The target is bacterial 3-isopropylmalate dehydratase.

Target sequence: MSISNTIVVDGKVWKFGDDINTDFMAPSFSKGMEWEQAKKTILHIHEGFTEGVAEGDVIVAGANFGCGSSRQQAPANLKMLGIGCVVAESFGRIFFRNAVAIALPVMACPGISEAFNEGDDLQLDFEKSLVKNVTQGTEMQGALMPEDLLKIVRAGGVMAVLKEEAAA

Starting nanobody binder, numbered sequentially along its chain: QVQLVESGGGMVQPGGSLRLSCAASGFTFSKYRMSWVRRAPGKGPEWVSSIRYDGRSKLYADSVKGRFTISRDNAKNTLYLQMNSLKPEDTALYYCAKGNGYFVGDFADWGQGTQVTVSS

Computed backbone of the complex, before any changes:
């Protein structure tokens, strides 16, 4: 198949600080809301985030992204918003596992907070674990992706091919 | 419901030019990556080009780089492909594709395609 050069995330950076807990991603008070209303509550500490975020955009965060109590809905909400990946100094252990389980790409990358400003263009090559700040013209090496996540990445490419063959 | 309608295909001689258009509806166009994919006779699909939702990142397959230009008009919900210096190898059914999240090559929806034929 000729679509093999497309395992790249390419999105605008939304920057957060340390200790962004799962209550910010799946607030209890949003339970029972319809999605169009509930999505406005996600990470509302960043004014304009849910109004401005677009498919494939990237969260860059500090230490302990997804800390706090276990919330399967937290990574699911980020995925439903269209977040292409989360790159952080470090992650809450349970959040990281839940994100991988639903194929939300996550990558630990020490130094990422210093390397990116809000609105910078980020490209991520999953096969090389290479993170580019396209806006500033710099590169850095991120942590290796978990094998389970890489398998899901490759399966996403296969699904695109299957949809094309079905349309033909 | 997502709808993608391609147009602008036709027959041209080698070295000629065509401009493809894709009218999009049923989704918030300005929030999604859009791509062109082509299928030549007897071959599988080939990714041609992608453009990010904001128009600031444009990517091309090596086979078309320098000859094709992707663009979008978010006010008109329209994707374009300017094809210059066309070659017989560019003969294909060209599809407009809507992105589906994480990777440039992930696609959720496709149009019916528009035929481009390059021959003397």

Nothing here has been measured; every structure and every outcome is a computed prediction.

Problem 1. How does binding shift, if at all, with tyrosine in place of Leu59 in the binder's CDR2?

Solution. Predicted binding shifts upward, and this variant becomes the parent, the design on which further mutations are made. Leucine only grazes target Asp10, whereas tyrosine hydrogen bonds to target Asp10 and Gln123, both on strands. Its longer reach and polar tip probably suit this patch, outweighing the loss of a few contacts elsewhere, including a backbone hydrogen bond between binder Val104 and target Val8.

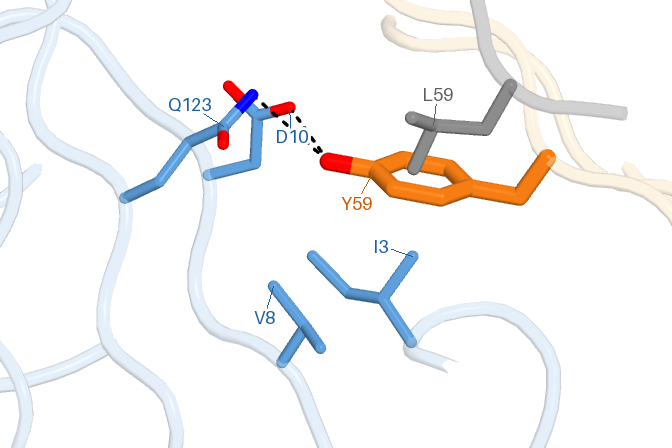
Tyrosine (orange) in place of Leu59 (gray), with target Val8, Asp10 and Gln123 in blue. Dashes in these pictures mark polar contacts in a single prediction; the text counts only contacts that most of the models share.

Problem 2. The budget covers only variants that improve binding. Does arginine in place of Tyr59, with valine in place of Asn100 in CDR3, qualify?

Solution. It does not; predicted binding goes down. Arginine rests against target Val8 and gives up tyrosine's hydrogen bonds, while position 100 loses its backbone hydrogen bond to target Glu55. The binder moves, and its Arg33 takes over from Arg52 in pairing with target Asp10. Either mutation could be responsible.

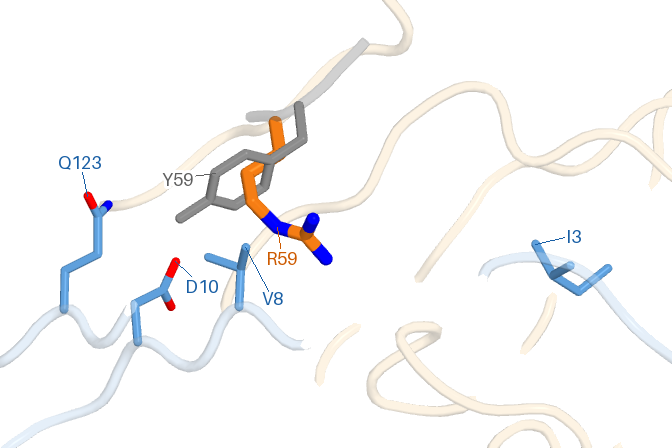
Arginine in place of Tyr59, with target Val8, Asp10 and Gln123.

Problem 3. Does arginine in place of Gly99, in CDR3, affect binding?

Solution. It seems to: modelled binding weakens. Glycine lies at the edge of contact with target Glu55, while arginine reaches target Val158. The binder repositions, and the backbones of its Asn100 and Gly101 let go of target Glu55. A bulky residue here may disturb the loop shape that supports those hydrogen bonds.

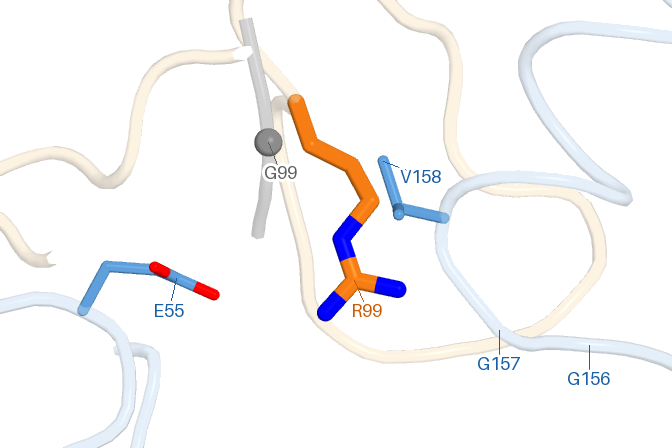
Arginine in place of Gly99, with target Glu55 and Val158.

Problem 4. Lysine in place of Asn100: keep or toss?

Solution. Either, since computed binding is about the same; the parent stays. Position 100 loses its backbone hydrogen bond to target Glu55, and lysine forms no salt bridge there despite its opposite charge. In the shifted pose, binder Arg33 also loses its bond to that glutamate, but binder Tyr102 gains one to the backbone of target Val153, which may compensate.

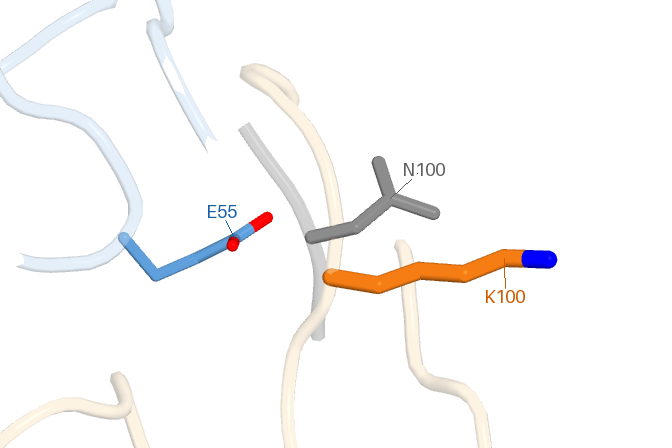
Lysine in place of Asn100, with target Glu55.

Problem 5. Which way, if any, does binding move with aspartate in place of Tyr32 in CDR1 and leucine in place of Tyr59?

Solution. It is predicted to move downward. Binder Tyr32 lies against target Glu55, and aspartate puts a like charge beside that acid. Leucine, meanwhile, cannot make tyrosine's hydrogen bonds to target Asp10 and Gln123. Both repulsion and lost bonding are plausible costs, and this variant does not separate them.

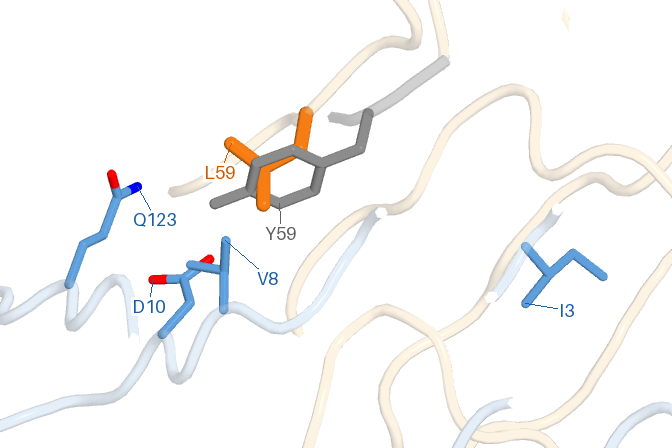
Leucine in place of Tyr59, with target Val8, Asp10 and Gln123.

Problem 6. If only improvements are worth making, does lysine in place of Arg56 in CDR2, with tyrosine in place of Phe107 in CDR3, make the cut?

Solution. It does; predicted binding goes up, and both mutations enter the parent. Lysine preserves arginine's salt bridge to target Asp121. Phenylalanine touches target Val161, whereas tyrosine finds no lasting partner on the target. These contacts do not explain the gain, and neither mutation can be credited alone.

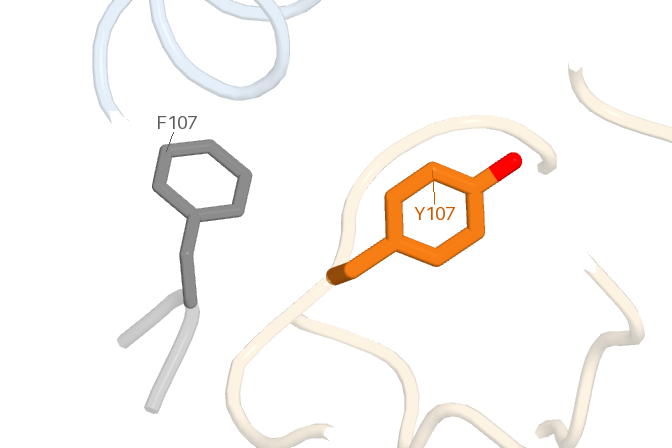
Tyrosine in place of Phe107, with the old binder laid onto the new pose and no target residue near enough to draw.

Problem 7. Does proline in place of Ser57, in CDR2, make a difference to binding?

Solution. It appears to: predicted binding weakens sharply. Serine hydrogen bonds to target Asp10, but proline has no donor and only brushes it. The salt bridges from binder Arg52 to target Asp10 and from binder Lys56 to target Asp121 also disappear, although binder Arg33 gains one. Proline's rigid ring may therefore unsettle its neighbours as well.

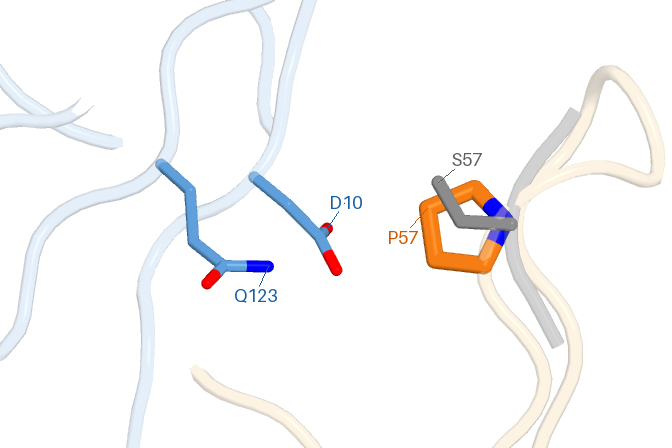
Proline in place of Ser57, with target Asp10 and Gln123.

Problem 8. Glutamate in place of Arg52 in CDR2, plus arginine in place of Gly99: keep or toss?

Solution. Toss; computed binding is far worse. In the parent, Arg52 forms salt bridges with target Asp10 and Asp121, so glutamate would presumably be repelled. The variant cannot be placed reliably on the target, leaving its contacts unknown. Arginine at 99 is unfavorable alone in Problem 3 and may share the blame.

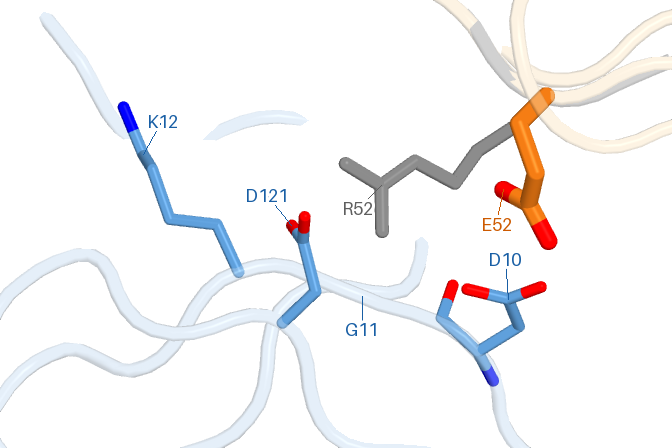
Glutamate in place of Arg52, laid onto the parent's pose, with target Asp10, Gly11 and Asp121.

Problem 9. How does binding respond, if at all, to glutamate in place of Arg52 together with methionine in place of Gly99?

Solution. Predicted binding falls steeply, and again no dependable pose emerges. An uncharged residue at 99 does not rescue the design, which points toward the charge reversal beside target Asp10 and Asp121. Methionine is also much bulkier than glycine, however, so the effect of position 52 is not isolated.

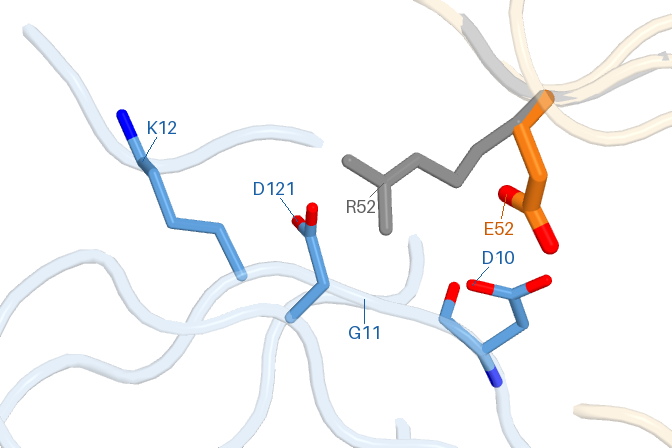
Glutamate in place of Arg52, overlaid on the parent's pose, with target Asp10, Lys12 and Asp121.

Problem 10. Only a gain in binding justifies the expense. Does tyrosine in place of Lys31, in CDR1, qualify?

Solution. No; modelled binding declines. Lysine hydrogen bonds to the backbone of target Glu51. Tyrosine instead lies along target Val53, Ala54 and Glu55 and bonds to the backbone of target Leu81, as the binder shifts. The main-chain bond to target Glu55 survives. The extra packing apparently does not replace what a flexible, positive side chain offers this acidic region.

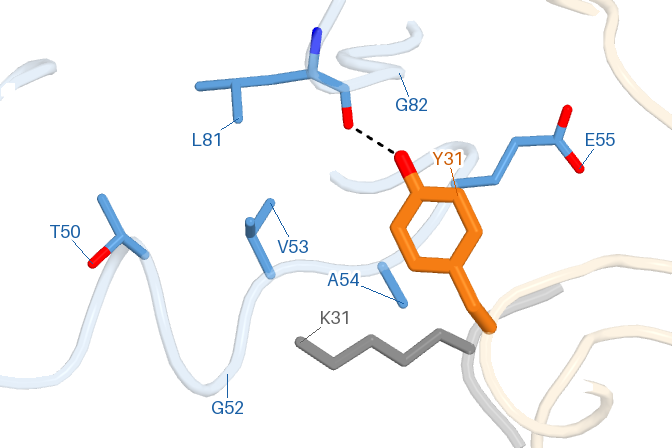
Tyrosine in place of Lys31, with target Val53, Ala54, Glu55 and Leu81.

Problem 11. Does leucine in place of Tyr59, with no other mutation, affect how the current parent binds?

Solution. It seems to: predicted binding becomes much weaker. The parent's tyrosine sits against target Val8 and hydrogen bonds to target Asp10. The variant has no trustworthy pose to inspect, but leucine lacks a hydroxyl, and the result fits the idea that this polar contact helps anchor CDR2.

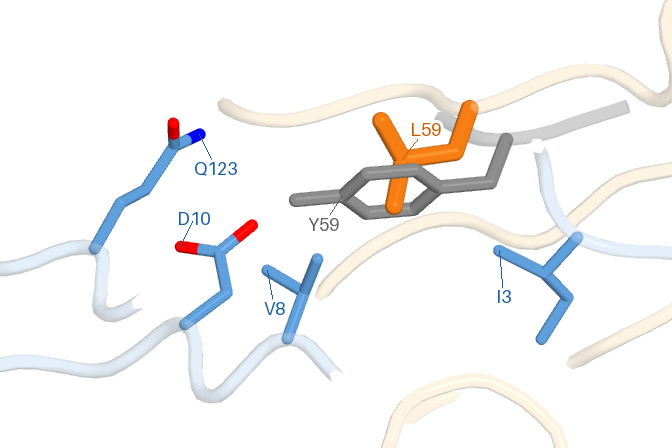
Leucine in place of Tyr59, shown with target Val8, Asp10 and Gln123.

Problem 12. Arginine in place of Gly101 and leucine in place of Tyr102, both in CDR3: keep or toss?

Solution. Either; predicted binding is essentially unaffected, and the parent is retained. Position 101 trades its backbone hydrogen bond to target Glu55 for glancing contact with target Ile3, Ser4 and Thr6. Position 102 leaves target Lys79, Leu104 and Pro105 for target Ile7 and Val8. The new hydrophobic packing in this altered pose may offset the losses.

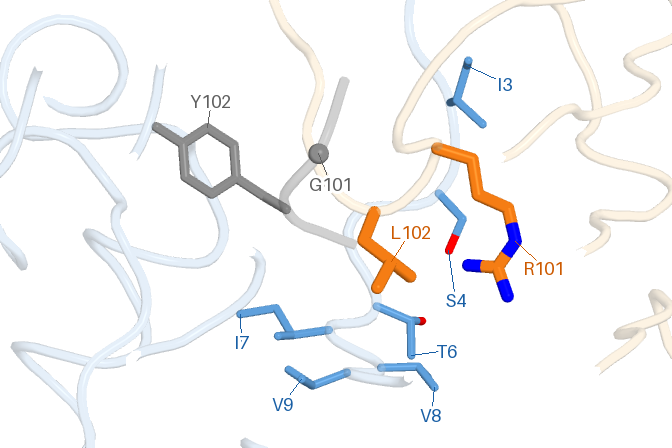
Arginine in place of Gly101 and leucine in place of Tyr102, with the old binder laid onto the new pose beside target Thr6, Ile7 and Val8.

Problem 13. What shift in binding, if any, comes with histidine in place of Arg52?

Solution. A large downward shift is predicted. Arginine lies against target Asp10 and Gly11 and pairs with both target Asp10 and Asp121; with histidine, the binder's placement is uncertain. Histidine is shorter and mostly uncharged at neutral pH, so it probably cannot bridge the two acids. This single mutation shows that Arg52 matters in its own right.

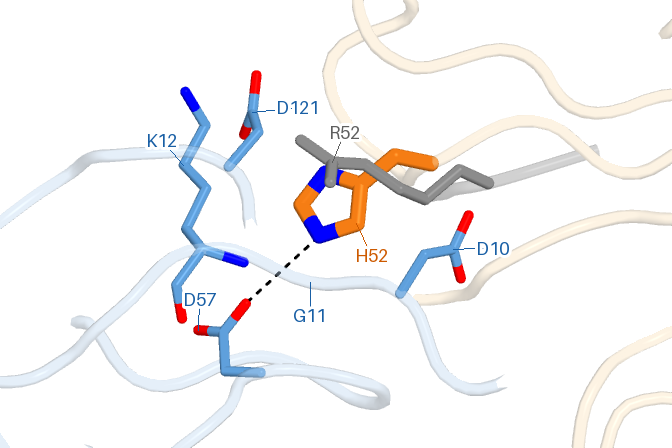
Histidine in place of Arg52, with target Asp10, Gly11 and Asp121.

Problem 14. With funds only for improved binding, does phenylalanine in place of Tyr102 earn a place?

Solution. It does not; computed binding is flat. The ring keeps its contacts with target Lys79, Leu104 and Pro105 and, as the pose adjusts, adds target Gly84 and Ala103. Tyrosine's hydroxyl thus seems dispensable here, and touching more residues brings no evident benefit.

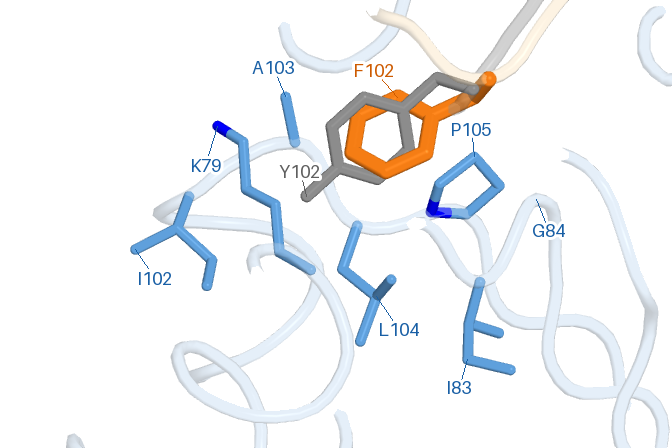
Phenylalanine in place of Tyr102, with target Lys79, Gly84, Ala103, Leu104 and Pro105.

Problem 15. Does serine in place of Tyr102 alter binding?

Solution. It seems to: predicted binding improves greatly, and this variant becomes the parent. Serine gives up the ring's contacts with target Lys79 and Leu104, nestles against target Gly84 and Pro105, and hydrogen bonds to that glycine's backbone. As the binder resettles, its Phe103 reaches target Phe126, its Tyr59 meets target Asp10 more closely, and its Val104 regains the backbone bond to target Val8. A small polar residue may allow a snugger fit than the larger ones tried here.

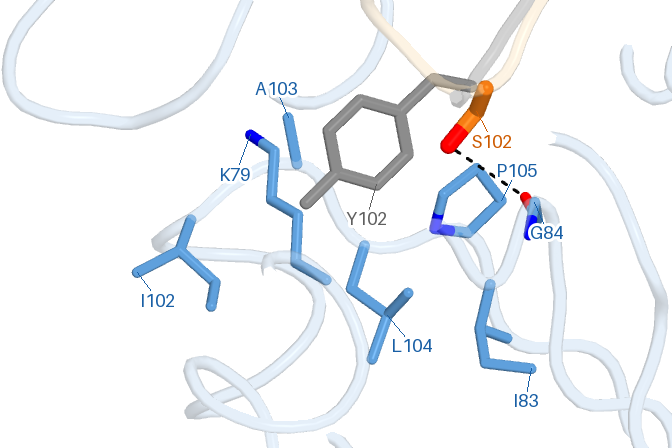
Serine in place of Tyr102, with target Lys79, Gly84 and Pro105.

Problem 16. Leucine in place of Tyr59, with asparagine in place of Gly101: keep or toss?

Solution. Toss; modelled binding worsens severely. In the parent, Tyr59 hydrogen bonds to target Asp10 and Gln123, and the backbone of Gly101 bonds to target Glu55. The mutations may disturb both sites at once, but without a reliable pose the new contacts cannot be read.

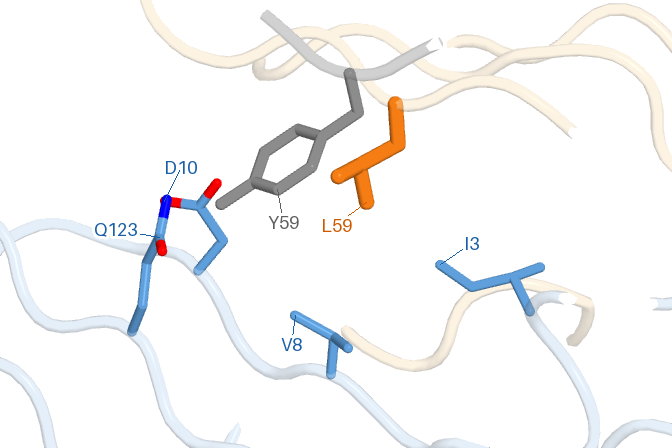
Leucine in place of Tyr59, alongside target Val8, Asp10 and Gln123.

Problem 17. How does binding shift, if at all, with only leucine in place of Tyr59, now that the parent carries Ser102?

Solution. Predicted binding shifts downward, so the parent stands. Leucine contacts target Met1 and Ile3 instead of target Val8, Asp10 and Gln123. Binder Arg52 also loses its hold on target Gly11, and binder Lys56 its salt bridge to target Asp121, suggesting that tyrosine steadies the surrounding loop. The drop is milder than in Problem 16, so asparagine at 101 probably adds a cost there.

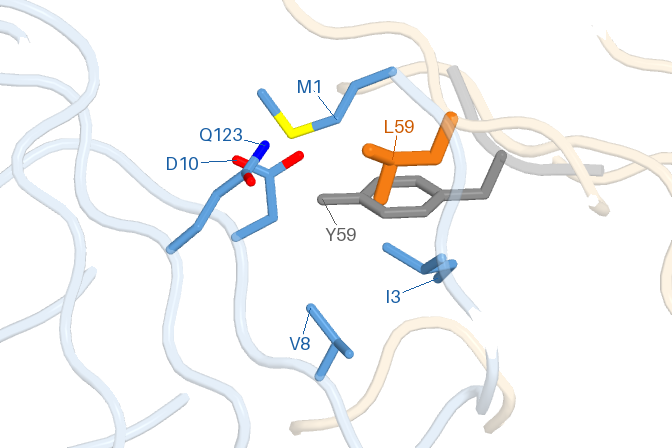
Leucine in place of Tyr59, with target Met1, Ile3, Val8, Asp10 and Gln123.

The best design overall is the variant from Problem 15, predicted to bind far better than the starting nanobody and with a confidently modelled interface. It carries tyrosine in place of Leu59, lysine in place of Arg56, tyrosine in place of Phe107 and serine in place of Tyr102.

Final sequence: QVQLVESGGGMVQPGGSLRLSCAASGFTFSKYRMSWVRRAPGKGPEWVSSIRYDGKSKYYADSVKGRFTISRDNAKNTLYLQMNSLKPEDTALYYCAKGNGSFVGDYADWGQGTQVTVSS

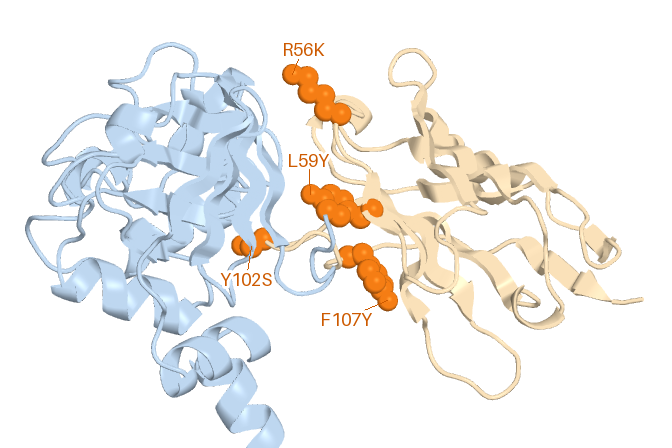
The whole final complex, with the target in pale blue, the binder in pale orange and the side chains that differ from the start as orange spheres.

Against this target, the predictions favor a CDR2 that brings positive charge and hydrogen bond donors to target Asp10, Asp121 and Gln123. On the binder, that means arginine at 52 to span both acids, serine at 57 and tyrosine at 59, with either lysine or arginine able to form the salt bridge from 56.

In CDR3 they favor a small polar serine at 102, bonded to the backbone of target Gly84. Beside it, binder Phe103 covers the hydrophobic target residues Ile7, Val9, Pro105, Phe126 and Val153, and binder Val104 pairs backbones with target Val8, though neither position is tested by mutation. Around target Glu55, the predictions favor keeping binder Lys31 and Gly99, and probably Tyr32, while positions 100 and 101 tolerate some changes.

The binder mutations they disfavor are histidine at 52, proline at 57, leucine at 59, tyrosine at 31 and arginine at 99. Acidic residues at 32 or 52, facing the target's own acids, also look best avoided, although that evidence comes only from paired mutations.